# Editing a nanobody against a Streptomyces HxlR family regulator

The surface this nanobody covers is almost entirely helical. At one end lies a largely hydrophobic patch around a tryptophan, and from there a helix bearing histidine, glutamate, arginine and alanine side chains runs toward the C-terminus. The surface belongs to a DNA-binding HxlR family transcriptional regulator from Streptomyces, possibly represented here by a single domain.

Target sequence: MVHRRDDPNVCGVTAAISVIEGKWKTMLLWLLESGPQRPAALRRKAPGLTEKVLTVALREMEADGLVHREVHDVLPPKTVYSLTEFGRELAEALAPLSGWGHRRLEKMARAEAAAS

Starting nanobody: QVQLVESGGGLVQPGGSLRLSCAASGSVDAIYIIGWYRQAPGEQRESVASMTRDDATKYADSVKGRFTISRDNAKNTVALQMNSLKPEDTAVYYCHADALIGWFSFEYWGQGTQVTVSS

Backbone model:
């Protein structure tokens, strides 16, 4: 779909951030890097993530082209999520940012210890 | 996943000393803060002492000068030397760590060890 240019200030970083907004999407990207997973497995690995919140997050990520949903035709029906190629590219782009974030957390911890 | 195991608690008279030890094991990218919390009956759990990966330390005001946190890298343990103990120090002491696994930081807690300071 071609985006109409109503906003003269389009930022690629802002566009990327817009698809990972919320508490859980970065964790889901990270968990799915290891391969396709069923919703129950994702919930077991993400304490506090409810079924409703997971379903909404995964459907939004699917609509943004980050994940692929496959429904296996068995009884009961089995749903499996995996990263698309585009989703995997985003995860790779986020890895250096998580490293920077971890260094920031360590810097804050050191500063707090020095002040006491 | 990290496992934290405390030892060294017990019963001691006021003015006495105890040394707590916490052994950390498991597979993590890094443990960037490790330390001790305590919880007395009917109280909220409070931070007592902590140490960063590069050995910077922080202490609660109520224990400064009496408690010392230290690390033994050869044994992968963290210790809390508690001197000049007071009845107010009576609590369950918990080892606590913030560990990095992949993109995320996780909190880990030990099972706790009882310290009782009684007259």
């Amino acid at each position: 779909m071609v985006h109409r240019r109503d906003d003269p200030n389009v930022c690629g970083v802002t566009a990327a951030i817009s698809v990972i907004e919320g508490k859980w999407k970065t964790m889901l990207l990270w968990l799915l890097e290891s391969g396709p997973q069923r919703p129950a497995a994702l919930r077991r690995k993400a304490p506090g993530l409810t079924e409703k919140v997971l379903t909404v997050a995964l459907r939004e990520m699917e609509a943004d082209g980050l994940v692929h949903r496959e429904v296996h035709d068995v009884l009961p029906p089995k749903t499996v999520y995996s990263l698309t190629e585009f989703g995997r590219e985003l995860a790779e782009a986020l890895a250096p940012l998580s490293g920077w974030g971890h260094r920031r957390l360590e810097k804050m911890a050191r500063a707090e210890a020095a002040a006491s | 996943q990290v496992q934290l195991v405390e030892s060294g608690g017990g019963l001691v008279q006021p003015g006495g000393s105890l040394r707590l030890s916490c052994a950390a094991s498991g597979s993590v990218d890094a443990i960037y803060i490790i330390g001790w919390y305590r919880q007395a009956p009917g109280e909220q759990r409070e931070s007592v002492a902590s140490m960063t990966r590069d050995d910077a330390t922080k202490y609660a005001d109520s224990v400064k000068g009496r408690f010392t946190i230290s690390r033994d890298n050869a044994k992968n343990t963290v210790a809390l030397q508690m001197n000049s103990l007071k009845p107010e120090d009576t609590a369950v002491y918990y080892c606590h760590a913030d560990a990095l696994i992949g993109w995320f930081s996780f909190e880990y807690w030990g099972q706790g060890t009882q310290v009782t300071v009684s007259s």

All structures and binding effects here are computed predictions, not experimental measurements. Residues are numbered sequentially along each chain, without an antibody numbering scheme.

In the starting model, binder residues I101, W103 and F104 of CDR3 gather around target W30, while L100 rests on target H102. CDR1 and CDR2 follow the C-terminal helix, where binder R53 and K58 form salt bridges with target E106 and E112, respectively. Each step makes one edit to the reference, the best design so far, which is initially the starting nanobody.

## Step 1: F to R at position 106

With F to R at position 106 in CDR3, predicted affinity falls sharply. Binder F106 only grazes target W30, and with arginine the model cannot place the binder confidently. So light a contact hardly explains the loss. The phenylalanine may support the loop, or a charge may be unwelcome beside this hydrophobic patch. The edit is dropped.

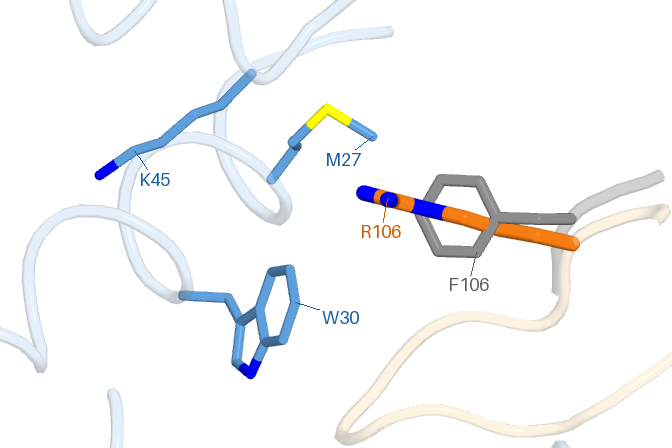
F to R at position 106, with the old side chain in gray, the new one in orange, and target M27, W30 and K45 in blue. The close-ups each come from a single predicted structure, whose polar contacts are dashed; the description keeps to bonds found in a majority of the models.

## Step 2: A to Y at position 56

A to Y at position 56 in CDR2 gives what is expected to be a weaker binder. The alanine brushes target A113, whereas the tyrosine lies against target R110. Aromatic rings often pair well with arginine, but this one may disturb a side chain that binder T52 and D54 already contact. Alanine stays.

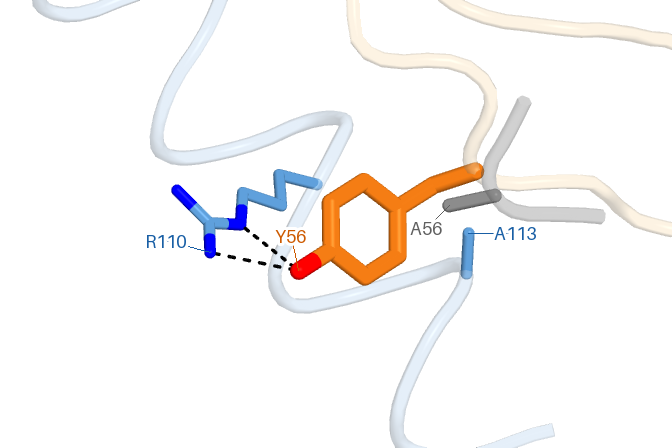
A to Y at position 56, shown with target R110 and A113.

## Step 3: L to Y at position 100

Changing L to Y at position 100 in CDR3 leaves predicted affinity about the same. Both side chains rest on target H102, and the phenol ring finds no further partner. The reference keeps leucine.

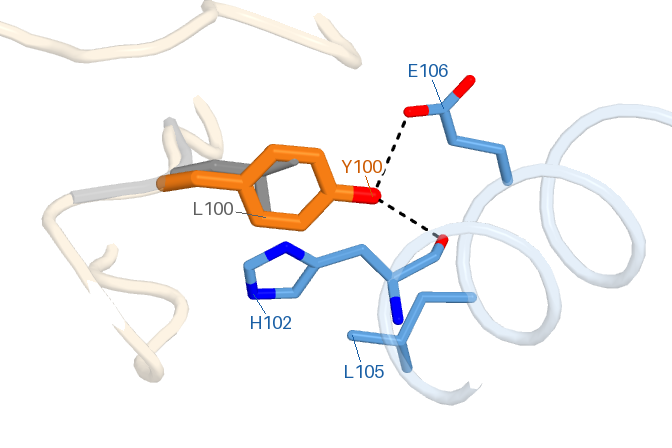
L to Y at position 100 beside target H102, L105 and E106.

## Step 4: Y to N at position 32

After Y to N at position 32 in CDR1, the design is less likely to bind, by the model. The tyrosine lies against target E106, while the asparagine variant has no reliable modelled arrangement. A short amide probably cannot replace the broad surface of the ring. Tyrosine is retained.

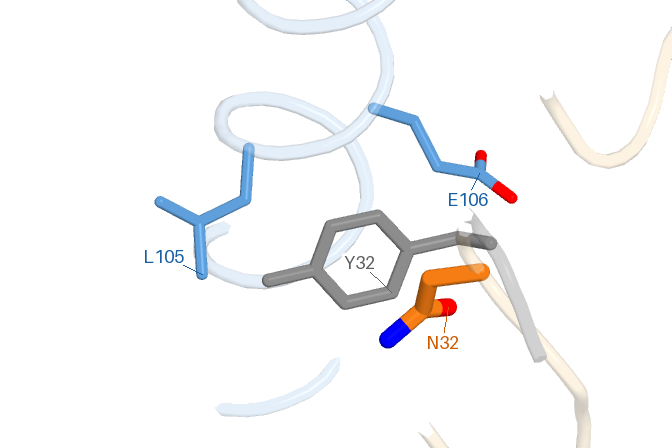
Y to N at position 32, with target L105 and E106.

## Step 5: T to W at position 57

T to W at position 57 in CDR2 makes no clear difference to predicted affinity. Despite its size, tryptophan only skims target A113 and S116, as threonine does, which suggests that the side chain points largely away from the interface. A backbone hydrogen bond appears between binder G102 and target H102, without evident benefit. The reference is unchanged.

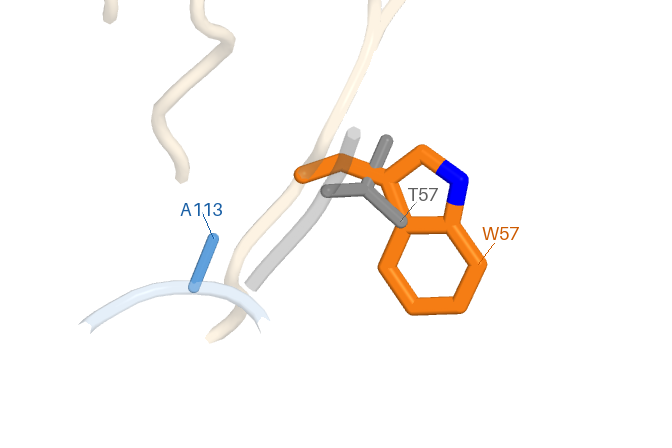
T to W at position 57 near target A113.

## Step 6: G to Y at position 102

With G to Y at position 102 in CDR3, the design is expected to be a much weaker binder. The glycine lightly touches target W30 and H102, and with tyrosine no dependable binding geometry emerges. Glycine takes little room and allows backbone angles that other residues resist, and either property could matter right beside binder W103. The edit is set aside.

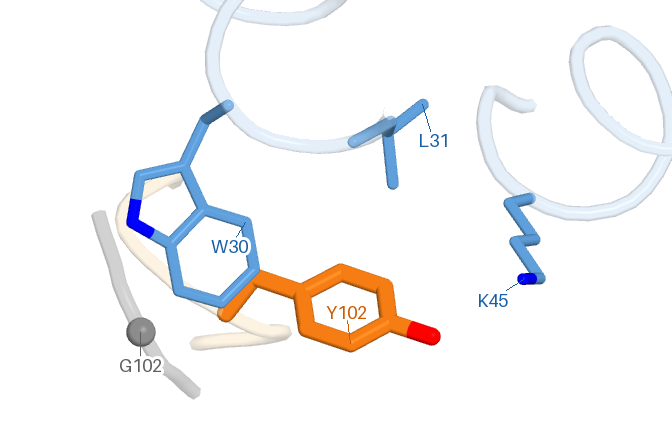
G to Y at position 102, with target W30, L31 and K45.

## Step 7: D to G at position 54

Predicted affinity falls with D to G at position 54 in CDR2. The aspartate sits against target R110, and without it the model is unsure where the binder belongs. Removing a negative charge near the arginine may be the cost, though glycine could also loosen the loop. Aspartate remains.

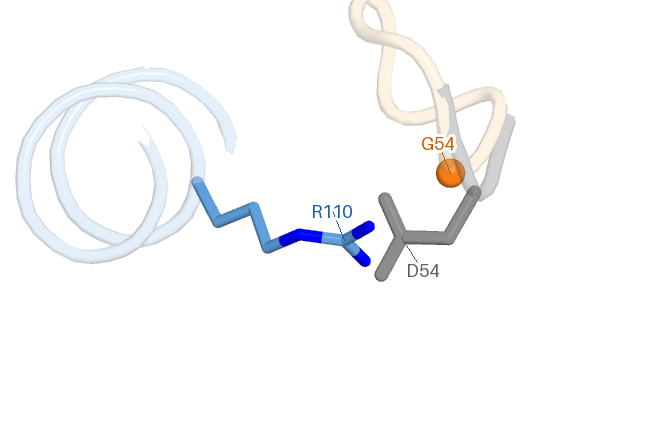
D to G at position 54 next to target R110.

## Step 8: F to V at position 104

F to V at position 104 in CDR3 makes the design far less likely to bind, by the model. The phenylalanine nestles against target T26, M27 and W30, whereas the valine variant cannot be positioned with confidence. Valine is also hydrophobic, so the likely problem is that it is too short to cover the patch. The reference keeps phenylalanine.

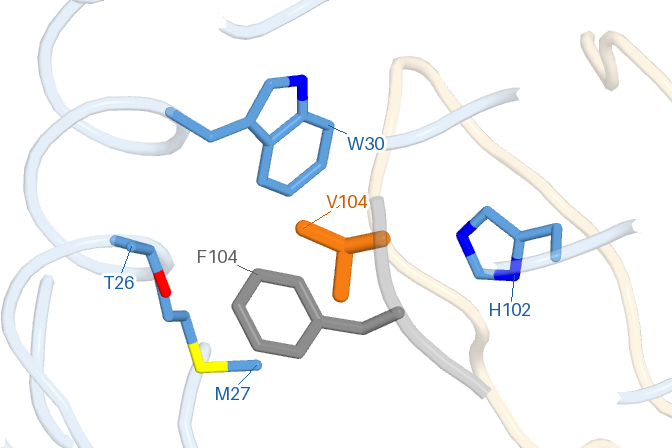
F to V at position 104 among target T26, M27, W30 and H102.

## Step 9: T to V at position 52

With T to V at position 52 in CDR2, predicted affinity rises. Threonine contacts target A109 and R110, and valine keeps these while also reaching E106. The edit replaces a hydroxyl with a methyl group at nearly constant size, which plausibly suits the alanine and the nonpolar stems of its charged neighbors.

Nearby, binder D55 forms a salt bridge with target R110 as binder D54 loses its packing there. Binder G102 also gains the backbone hydrogen bond to target H102. This design becomes the reference.

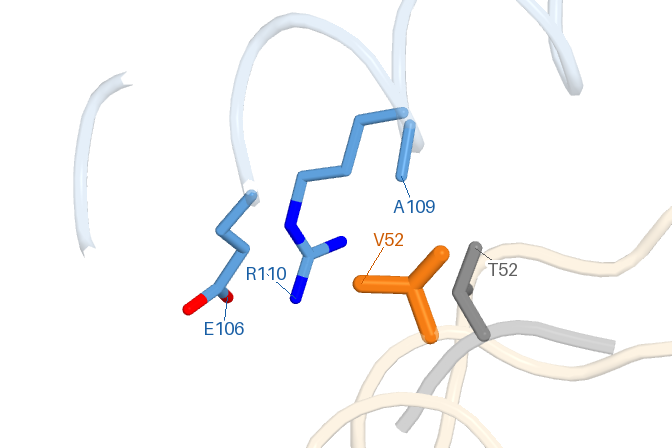
T to V at position 52, with target E106, A109 and R110.

## Step 10: L to F at position 100

L to F at position 100 yields what is expected to be a stronger binder. Leucine rests on target H102 alone, while phenylalanine extends to L105 as well, and the hydrogen bond from binder G102 disappears. Added nonpolar contact may help, although a ring is no guarantee: tyrosine was neutral here, in a design that still had T52. The new reference carries both V52 and F100.

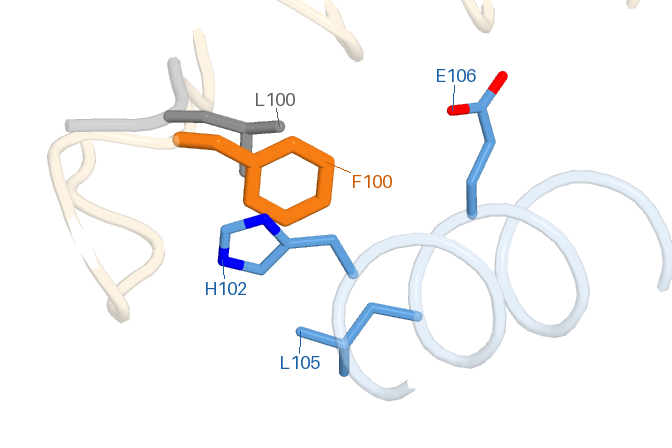
L to F at position 100, shown with target H102, L105 and E106.

## Step 11: V to W at position 52

V to W at position 52 brings a steep fall in predicted affinity. Tryptophan keeps target R110 and reaches A113, but gives up valine's contacts with E106 and A109. Binder R53 and K58 lose their packing on target E106 and E112, and the salt bridge to R110 passes from binder D55 to D54.

Binder F100 gains contact with target E106, and the G102 hydrogen bond returns, but these do not compensate. The large ring seems to push CDR2 out of its close fit. Valine stays.

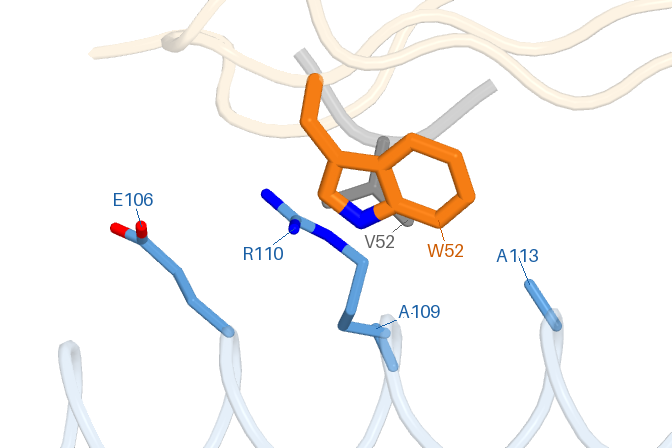
V to W at position 52, with target E106, A109, R110 and A113.

## Step 12: R to I at position 53

After R to I at position 53 in CDR2, the design is expected to be a weaker binder. Arginine both lies against target E106 and forms a salt bridge with it, while isoleucine makes no lasting contact with the target. Binder V52 also loses touch with that glutamate, though F100 gains it. Arginine's reach and positive charge both appear useful, and it is retained.

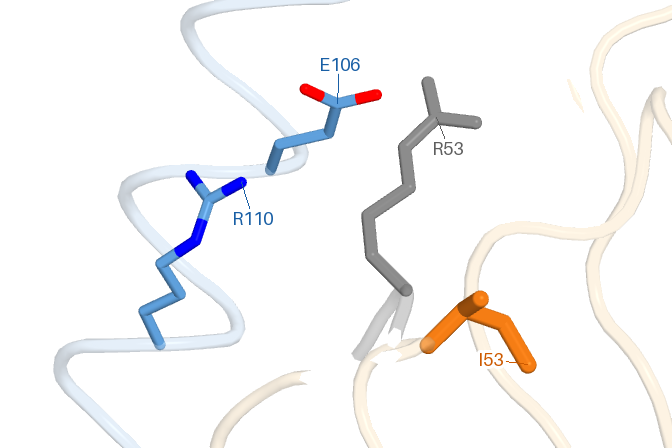
R to I at position 53 near target E106 and R110.

## Step 13: I to V at position 33

Predicted affinity holds roughly steady with I to V at position 33 in CDR1. Shortening the side chain reduces its packing on target A109 to a glancing touch. Meanwhile, binder Y32 gains contact with target L105 and the G102 hydrogen bond reappears, perhaps offsetting the loss. The reference keeps isoleucine.

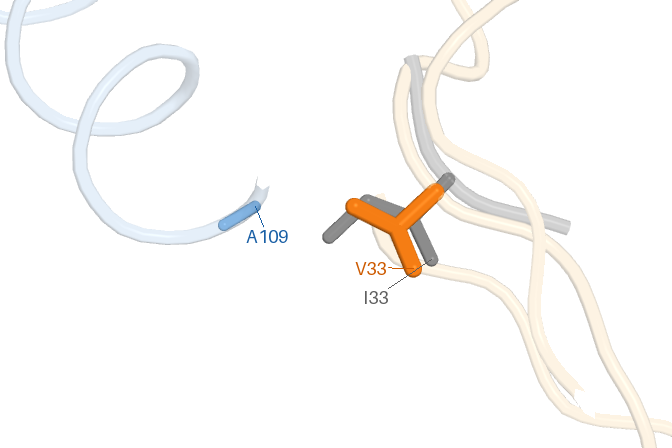
I to V at position 33 beside target A109.

## Step 14: T to V at position 57

T to V at position 57 leaves the design about as likely to bind, by the model. Valine retains a faint contact with target A113 and loses threonine's with S116. The same exchange helps at position 52, but this peripheral site presumably offers little surface to bury. Threonine remains.

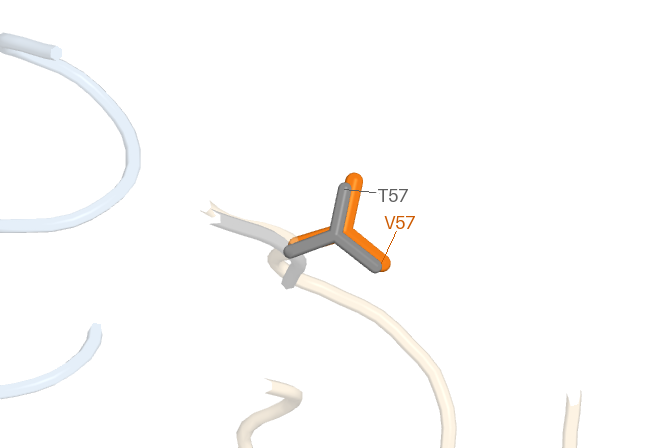
T to V at position 57, with no target residue close enough to be drawn.

## Step 15: V to E at position 52

With V to E at position 52, the design is much less likely to bind, by the model. Glutamate forms a salt bridge with target R110 but loses valine's packing on E106 and A109. Binder D55 loses its own bridge to R110, and binder R53 and K58 no longer pack against their partner glutamates.

New hydrogen bonds, from binder K58 to the target R110 backbone and from binder G102 to target H102, do not make up for this, nor does contact between binder F100 and target E106. The likely reading is that the new charge merely replaces an existing ion pair while spoiling a snug nonpolar fit. The edit is dropped.

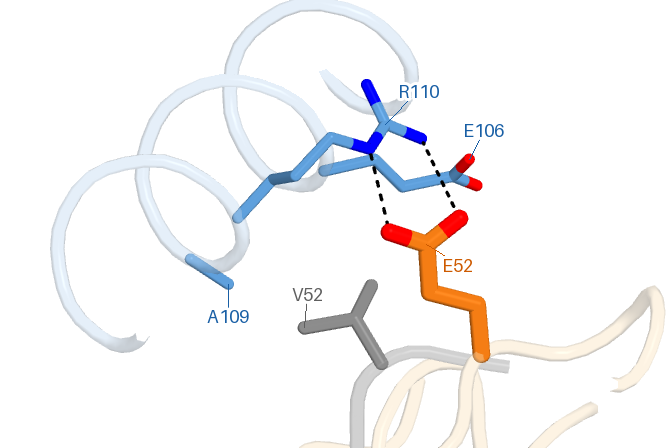
V to E at position 52, shown with target E106, A109 and R110.

## Step 16: F to M at position 100

F to M at position 100 has little effect on predicted affinity. Methionine keeps target H102 but not L105, so its contacts resemble leucine's even though it performs about as well as phenylalanine. The L105 contact therefore cannot fully explain step 10, and the contacts leave the difference unresolved. Phenylalanine is retained.

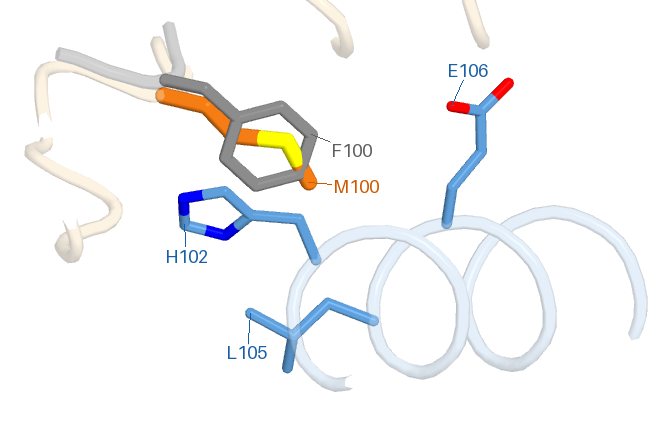
F to M at position 100, with target H102, L105 and E106.

## The final design

The best design overall is the reference from step 10, carrying T to V at position 52 and L to F at position 100. It is expected to be a much stronger binder than the starting nanobody, and its interface is modelled with confidence.

Final nanobody: QVQLVESGGGLVQPGGSLRLSCAASGSVDAIYIIGWYRQAPGEQRESVASMVRDDATKYADSVKGRFTISRDNAKNTVALQMNSLKPEDTAVYYCHADAFIGWFSFEYWGQGTQVTVSS

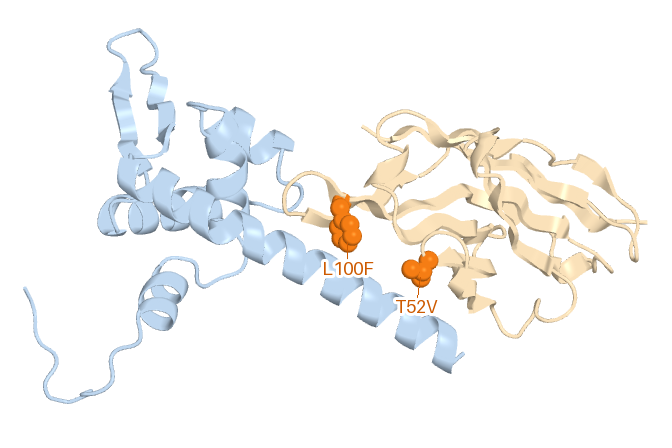
The whole final complex, with the target in pale blue, the binder in pale orange, and side chains that differ from the start as orange spheres.

## What this target wants from a binder

At the hydrophobic patch, the predictions favor large nonpolar side chains. Binder F104 covers target T26, M27 and W30, with I101 and F106 also against W30. Binder W103 spans target T26, L29, W30, A91, L94 and S98 and makes a backbone hydrogen bond to H102, although neither it nor I101 is tested by an edit. Position 102 favors glycine over tyrosine, and position 100 does well with phenylalanine or methionine against target H102.

Along the C-terminal helix, the predictions favor a compact hydrophobic residue surrounded by complementary charges. Binder V52 fits against target E106, A109 and R110. Binder R53 pairs with target E106, D55 with R110, and K58 with E112, though only R53 among these is tested directly. Tyrosine at position 32 and aspartate at 54 are worth keeping, while position 33 accepts isoleucine or valine and position 57 is permissive.

The predictions argue against a bulky or acidic side chain at binder position 52, tyrosine at 56 or 102, arginine at 106, and trimming the side chains at 32, 53, 54 or 104. On this surface, they favor a new contact mainly when it preserves the fit of its neighbors.